# A nanobody against a YkoF-like domain

The starting design was a 121-residue nanobody (VHH) directed at a putative thiamin/hydroxymethyl pyrimidine-binding YkoF domain protein from Candidatus Hakubella thermalkaliphila. All structures and effects described here are computational predictions, untested by experiment. Residues are numbered sequentially along each chain, not by an antibody scheme.

Target sequence: MMMAQVSLYPLAQEDLNPAIEEVWKTFKERGLQYRITPMSTCVWAEEDGRVFSALEEAFARARAHGSAVMVMTVTSGGKVKALLEYL

Starting nanobody: QVQLQESGGGLVQPGGSLRLSCAASGRTENAIEDSWFRQAPGKEREFVATAVVSLNVKFYADSVQGRFTVSRDNAKNTVYLQMNSLKPEDTAVYYCAIDILESGGLTERYWGQGTQVTVSS

Modelled complex:
């Protein structure tokens, strides 16, 4: 089990929402568990490959809107369950 | 327990509009997201629209962006999908879903029974 906390920062764009929404669409379309917060999005799955593959697609889709920075913090194992209680 | 009932489906001509409703009953105080999904014959169920309950955030599948709008009436505990500029490709059974935060930080999704939308001449 792996969790990633993800923040996408579109650069030099008048409306940031289209790029950020690509991240959420990717997680929803892939059937991943996620939680949107005011400052970031948490995403998790039993298989690490599902999370990393989704992050790769999310960034590629977001960059179609322009330059962007994606920041990821990842954790694994039993800590994921404990962190879910704070969300 | 949460129960969801969709309504508002039907037959409509291309370019027309429909408004779907999803009435929720039961324990909905811990809802975190309301979503619409659809399933065309022979296809897998696909995402359509999501509204995040605690934030002013909504997002849509590419195929419906700009044509569909999701909204919520909290007083009626009802979620709506306004579907404009309908195309034959939008023909499907539409399902509403609600994600409820359960104890232990996990999310449980509840589904409605579905409502048929048919777009044809």
């Amino acid at each position: 089990m792996m969790m990633a906390q993800v923040s996408l920062y579109p650069l030099a764009q008048e409306d940031l929402n289209p790029a950020i929404e690509e991240v959420w669409k990717t997680f929803k379309e892939r059937g991943l568990q996620y939680r949107i917060t005011p400052m970031s999005t948490c995403v998790w799955a039993e298989e690490d490959g599902r999370v990393f593959s989704a992050l790769e697609e999310a960034f590629a889709r977001a960059r179609a809107h322009g330059s962007a920075v994606m920041v990821m913090t990842v954790t694994s194992g039993g800590k994921v369950k404990a962190l879910l209680e704070y969300l | 327990q949460v129960q969801l009932q969709e309504s508002g489906g039907g037959l409509v001509q291309p370019g027309g509009s429909l408004r779907l409703s999803c009435a929720a009953s039961g324990r909905t105080e811990n809802a975190i997201e309301d979503s619409w999904f659809r399933q065309a014959p022979g296809k897998e169920r696909e995402f359509v629209a999501t509204a995040v309950v605690s934030l002013n955030v909504k997002f849509y599948a590419d195929s419906v962006q700009g044509r569909f709008t999701v909204s919520r009436d909290n007083a009626k505990n009802t979620v709506y999908l306004q579907m404009n500029s309908l195309k034959p490709e939008d023909t499907a059974v539409y399902y509403c879903a609600i994600d409820i935060l359960e104890s232990g930080g996990l999310t449980e999704r509840y589904w409605g029974q579905g409502t048929q939308v048919t777009v044809s001449s």

The nanobody lay across a target helix and the neighbouring strand. Its Glu33, Ser35, Phe47 and Thr50 surrounded the helix's Lys28, while its Val57 and Phe59 covered target Trp24 and its Asp62 formed a salt bridge with target Lys25. Binder Ile32 and Leu55 rested along the strand, from target Arg35 to the loop at Pro38.

Each round made substitutions in the template, the best design up to that point. Substitutions always refer to the binder.

## The CDR loops along the helix and strand

Round 1 combined S35G and G105L. Binder Ser35 had hydrogen-bonded to target Lys28, and Gly105 had brushed target Arg35, Leu84 and Glu85. The modelled interface deteriorated sharply, and the variant could not be placed reliably. The missing hydroxyl or the added bulk could have been responsible.

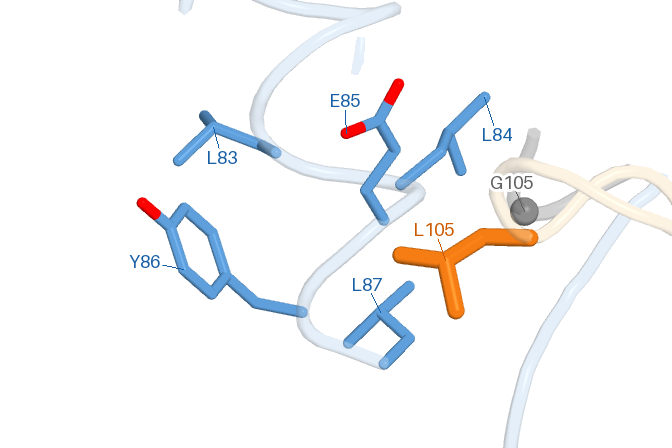
G105L overlaid on the earlier pose near target Leu84 and Glu85, with the old side chain gray, the new one orange and target residues blue. Dashes in these pictures mark polar contacts in a single prediction; the text counts only contacts that most of the models share.

Round 2 paired L55G with L101I. Leu55 had lain against target Ile36, Thr37 and Pro38, whereas Leu101 only grazed target Arg35 and Leu87. Predicted binding was reduced. Ile101 settled against Arg35, but Gly55 kept no lasting contact, so the loss of a hydrophobic side chain was the likelier cause.

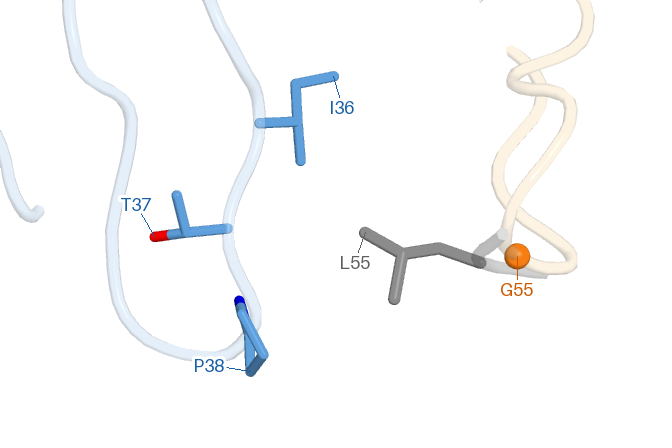
L55G beside target Ile36, Thr37 and Pro38.

In round 3, L101R alone replaced that loosely engaged leucine. The modelled interface improved, and the variant became the template. Arg101 lay against target Leu87 and hydrogen-bonded to the backbone of Leu84, Glu85 and Leu87. Arginine is a good donor to the free carbonyls at the end of a helix, which probably outweighed repulsion from target Arg35.

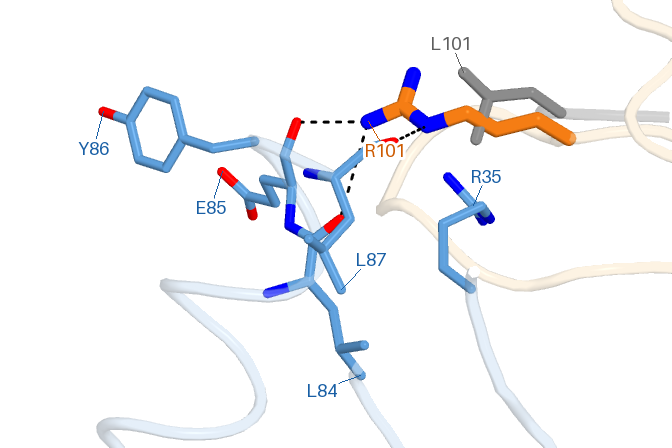
L101R among target Arg35, Leu84, Glu85 and Leu87.

Round 4 introduced K58G and T107L. Lys58 had skimmed target Glu21, and Thr107 had hydrogen-bonded to target Gln33. Predicted binding was essentially unchanged, and the template was kept. The nanobody adopted a different pose, with Gly58 disengaged and Leu107 meeting target Leu16, Asn17 and Ile20, so the result said little about the original site.

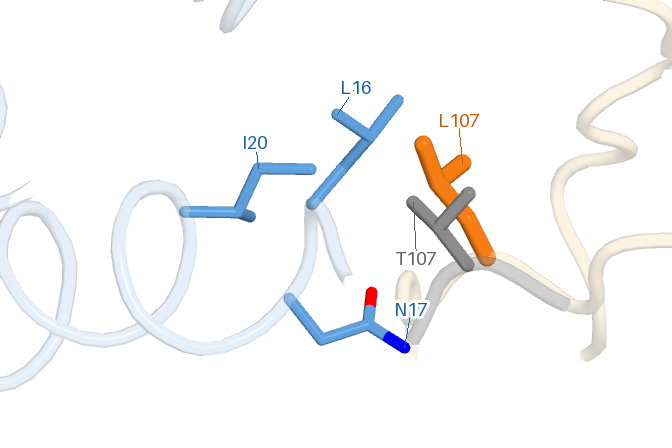
T107L near target Leu16, Asn17 and Ile20, with the old binder overlaid on the new pose.

## Target Lys28 and Gln33

Round 5 tested T50I, at a threonine that had both leaned on and hydrogen-bonded to target Lys28. Predicted binding was greatly reduced, with no dependable pose. A larger, wholly nonpolar side chain may have fitted poorly beside the lysine's charged tip.

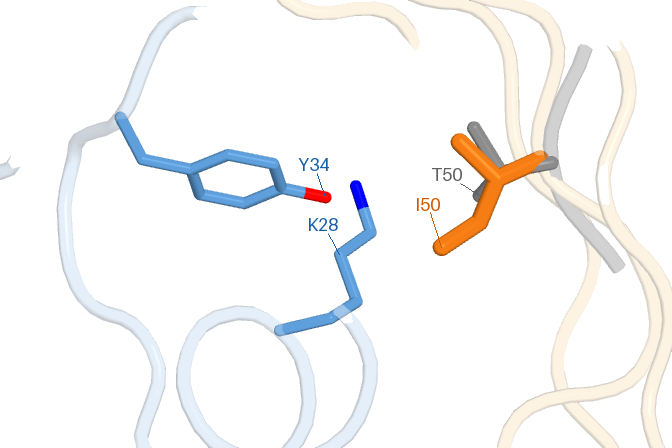
T50I beside target Lys28 and Tyr34.

Round 6 brought L106W together with T107L. Leu106 had only grazed target Leu84, and Thr107 still held its hydrogen bond to target Gln33. The pair was expected to enhance affinity and was carried forward. Trp106 spread over target Met1, Gln33, Trp44, Ala45, Glu46 and Leu84, while Leu107 rested on Gln33 and bonded to it through the backbone. The broad indole ring plausibly filled unused surface, although its contribution was not isolated.

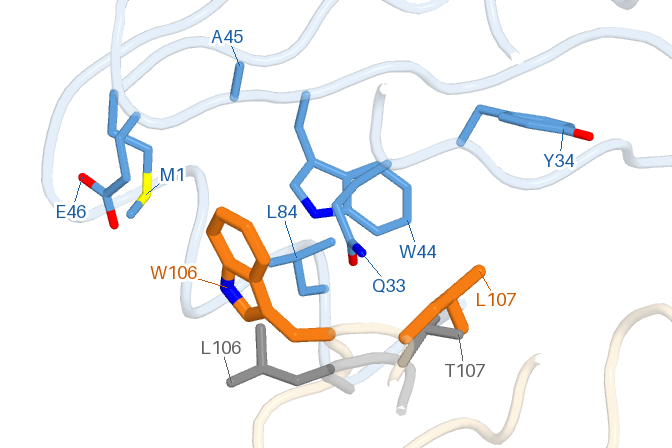
L106W and T107L with target Met1, Gln33, Trp44, Glu46 and Leu84.

Round 7 made T50D and V57D, replacing the threonine at target Lys28 and the valine on target Trp24. The modelled interface deteriorated severely, leaving no credible pose. An aspartate near lysine might seem attractive, but binder Glu33 already paired with that charge, and burying carboxylates, especially against tryptophan, was probably costly.

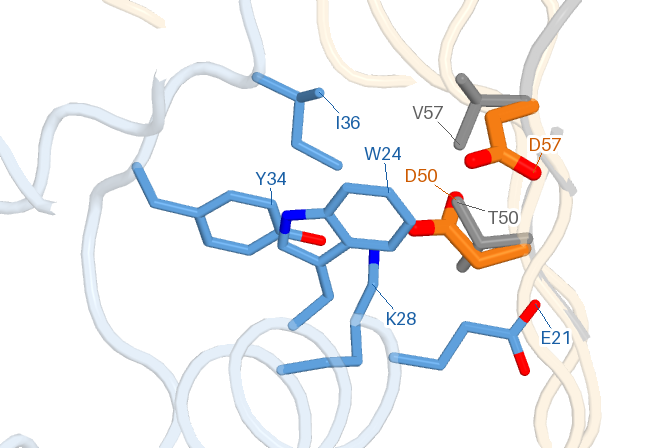
T50D and V57D overlaid on the earlier pose near target Trp24 and Lys28.

Round 8 combined T50L with F59K. Thr50 had contacted target Lys28, and Phe59 had covered target Glu21, Trp24, Lys25 and Lys28. Predicted binding fell steeply, again without a reliable placement. Leucine may have crowded the site, while lysine removed an aromatic face and brought positive charge toward the target's lysines.

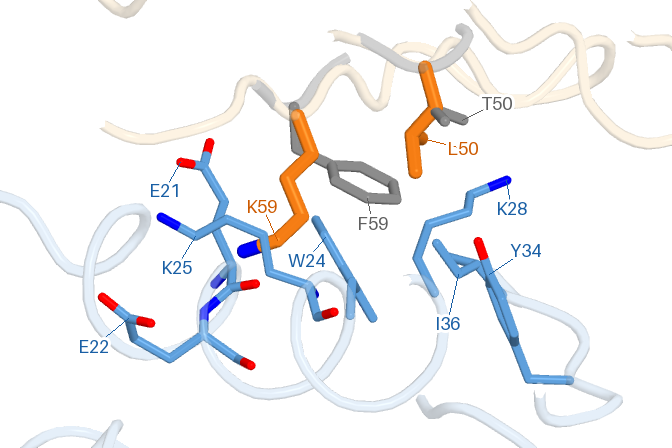
F59K and T50L overlaid on the earlier pose by target Glu21, Trp24, Lys25 and Lys28.

## CDR3 and the target's terminal helix

Round 9 tried L107W and R109K. Leu107 had lain on target Gln33, and Arg109 had sat near the like-charged target Lys28. These substitutions were expected to reduce affinity greatly. Trp107 kept the backbone bond and reached target Tyr34, and Lys109 preserved the charge conflict. Binder Ile32 lost its contact with target Arg35 and Thr50 its bond to Lys28, suggesting that the bulky ring had shifted the fit.

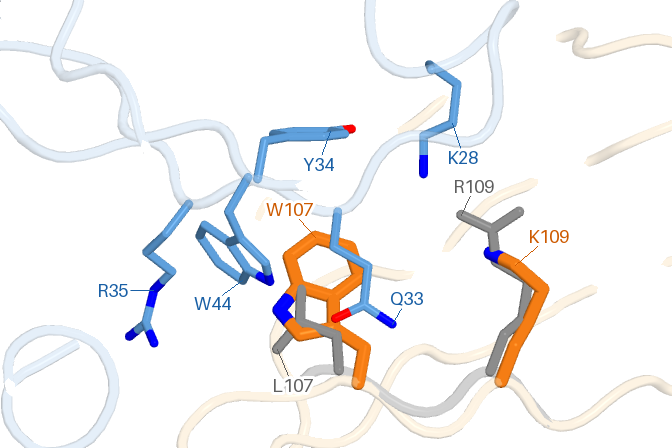
L107W and R109K near target Lys28, Gln33 and Tyr34.

In round 10, R101L accompanied G104D. Arg101 had bonded to the target's terminal backbone, and Gly104 had brushed target Leu84 and Glu85. Predicted binding was reduced. Leu101 merely grazed target Arg35, and Asp104 target Lys81. Losing the arginine's hydrogen bonds was a likely cause, consistent with round 3.

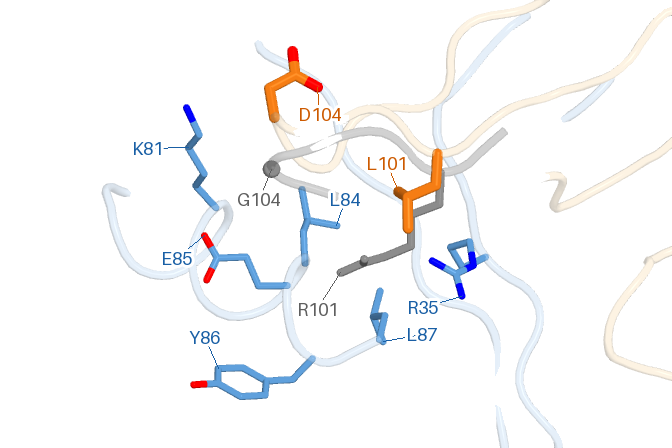
R101L and G104D near target Arg35, Lys81, Leu84, Glu85 and Leu87.

Round 11 paired G104S, at that same lightly engaged glycine, with R109P, at the arginine near target Lys28. The modelled interface improved, and this design became the template. Ser104 only skimmed target Leu84, Pro109 made no persistent contact, and Thr50 lost its hydrogen bond to Lys28. Relief of charge repulsion or a stiffer loop could have explained the gain, but neither substitution was tested alone.

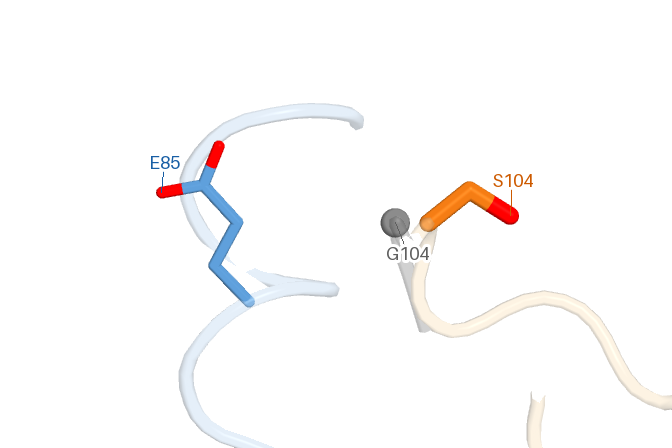
G104S beside target Glu85.

Round 12 introduced R101Y and L107F. Arg101 had bonded to the backbone of target Leu84, Glu85 and Leu87, while Leu107 now rested on target Arg35 and still bonded to Gln33. Predicted binding was strongly reduced. Phe107 kept its backbone bond and lay on Gln33 instead of Arg35. Tyr101 made only glancing contacts, evidently unable to replace arginine's hydrogen bonds.

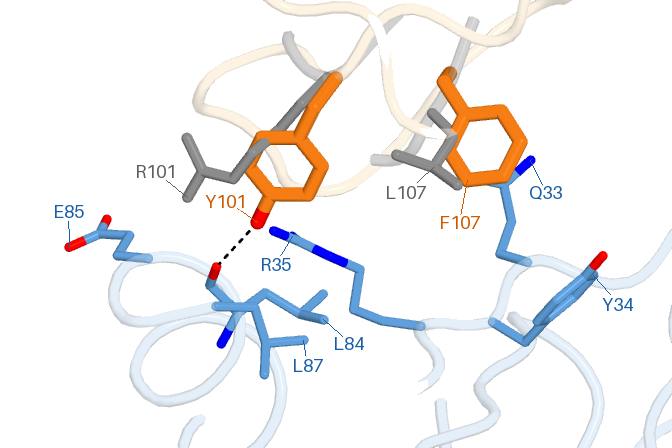
R101Y and L107F with target Gln33, Arg35, Leu84, Glu85 and Leu87.

## The strand and its neighbouring surfaces

Round 13 made E33D and L55M. Binder Glu33 had formed a salt bridge with target Lys28 and both bonded to and lain against target Tyr34; Leu55 had covered target Ile36 to Pro38. The modelled interface deteriorated. Asp33 retained the polar interactions but not the packing, and Met55 missed Pro38. Even these conservative changes apparently loosened the fit.

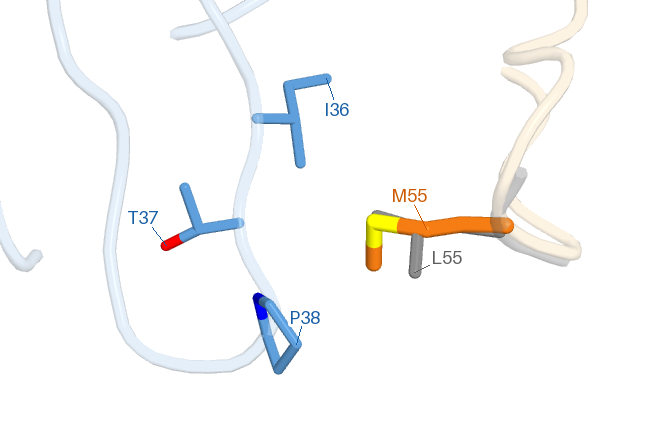
L55M beside target Ile36, Thr37 and Pro38.

Round 14 tested S104E alone, at a serine just within reach of target Leu84. It was expected to reduce affinity substantially. Glu104 brushed target Leu84 and Glu85, while Trp106 lost target Glu46 but gained Met1, and Leu107 left target Arg35. A long acidic side chain near Glu85 may have displaced the loop.

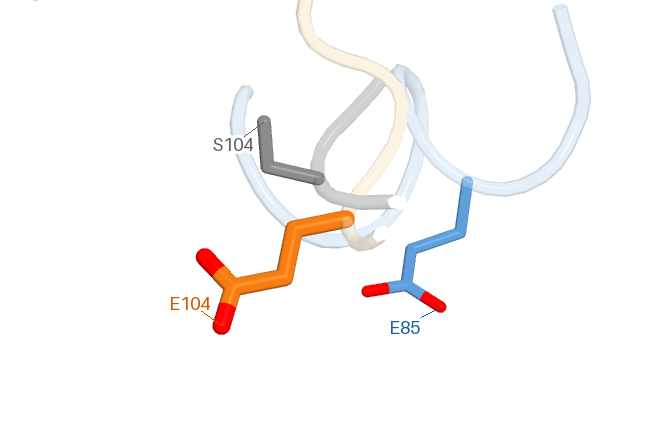
S104E beside target Glu85.

Round 15 combined F59Y and S104M. Phe59 had covered target Glu21, Trp24 and Lys25, and Ser104 had grazed target Leu84. Predicted binding dropped markedly. Tyr59 added a hydrogen bond to target Tyr34, and Met104 lay against target Lys81 and Glu85. However, Arg101 lost its bonds to Leu84 and Glu85, and Trp106 left target Glu46, so the new contacts seemed to come at the expense of more useful ones.

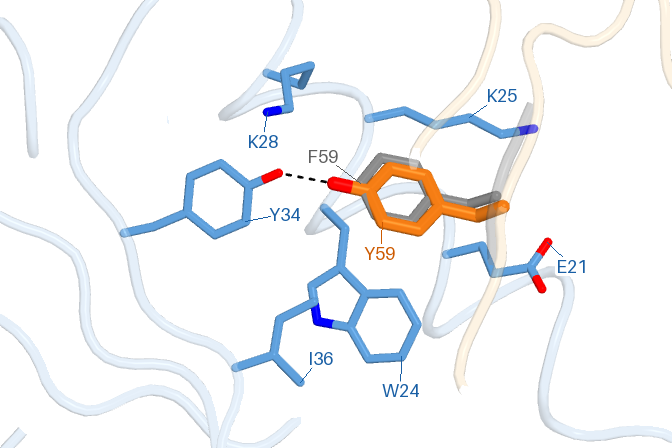
F59Y among target Glu21, Trp24, Lys25 and Tyr34.

Round 16 joined S104G to L107F, changing the serine by target Leu84 and the leucine on target Arg35. The modelled interface deteriorated greatly. Gly104 skimmed target Glu85 and Phe107 reached target Trp44, but Arg101 lost its bond to Leu84 and Trp106 its contact with target Glu46. Added flexibility or aromatic bulk may have unsettled CDR3.

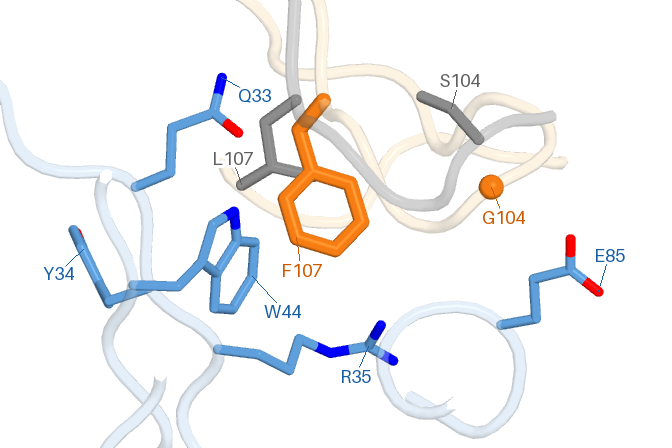
L107F and S104G near target Gln33, Arg35, Trp44 and Glu85.

Round 17 made D99N and L107I. In this template, Asp99 formed a salt bridge with target Lys28, and Leu107 lay on target Arg35. Predicted binding was reduced. Asn99 scarcely reached the lysine, Ile107 moved from Arg35 to target Trp44, and binder Phe47 left target Glu29. The lost charge pair was a plausible cause.

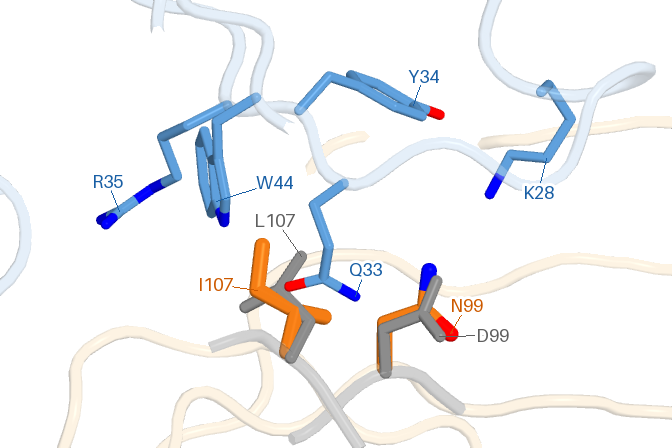
L107I and D99N with target Lys28, Gln33, Arg35 and Trp44.

Round 18 paired S104D with G105A. Both original residues had brushed target Leu84, and Gly105 also target Trp44. The pair was expected to reduce affinity greatly. Asp104 held no stable contact and Ala105 grazed target Arg35, while Trp106 lost target Gln33 and Glu46 and Leu107 lost its backbone bond. The turn may have needed glycine's flexibility or tolerated the acid poorly.

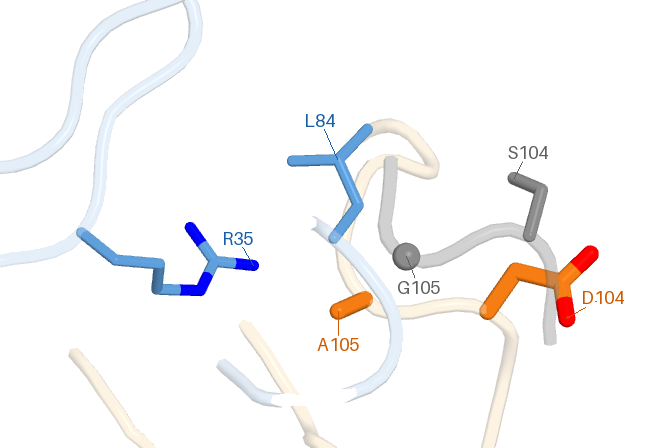
G105A and S104D near target Arg35 and Leu84.

## The whole interface

The best design came from round 11 and carried L101R, G104S, L106W, T107L and R109P, all in CDR3. Its predicted binding was greatly improved over the start, and its interface was modelled with confidence.

Final nanobody: QVQLQESGGGLVQPGGSLRLSCAASGRTENAIEDSWFRQAPGKEREFVATAVVSLNVKFYADSVQGRFTVSRDNAKNTVYLQMNSLKPEDTAVYYCAIDIRESSGWLEPYWGQGTQVTVSS

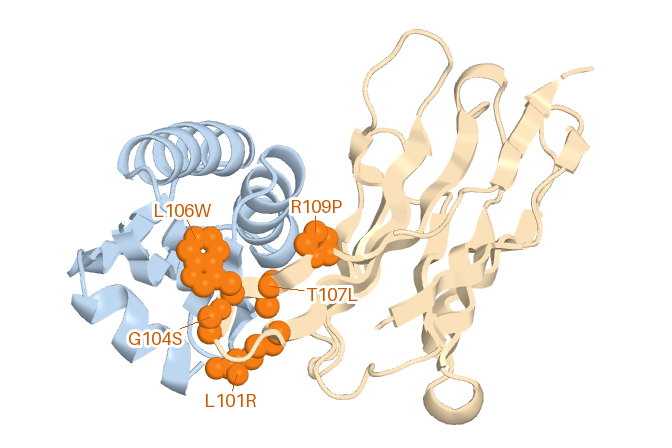
The final complex, with the target pale blue, the binder pale orange and side chains that differ from the start as orange spheres.

The predictions favored surrounding target Lys28 with acidic partners at binder positions 33 and 99, and with small, neutral, polar residues at 35 and 50. They favored nonpolar cover elsewhere on the helix and strand: Val57 and Phe59 over target Trp24, and Leu55 over target Ile36 to Pro38. In CDR3, they favored arginine at 101 for the target's terminal backbone, tryptophan at 106 for the surface around target Trp44, and leucine at 107 beside target Gln33 and Arg35.

Designs fared worse in the models with any tested replacement of Thr50, acidic or long side chains at 104, anything larger than glycine at 105, or aromatics at 107, and the best one had shed the positive charge at 109. Of these warnings, only T50I and S104E were tested alone, so the rest remained tentative.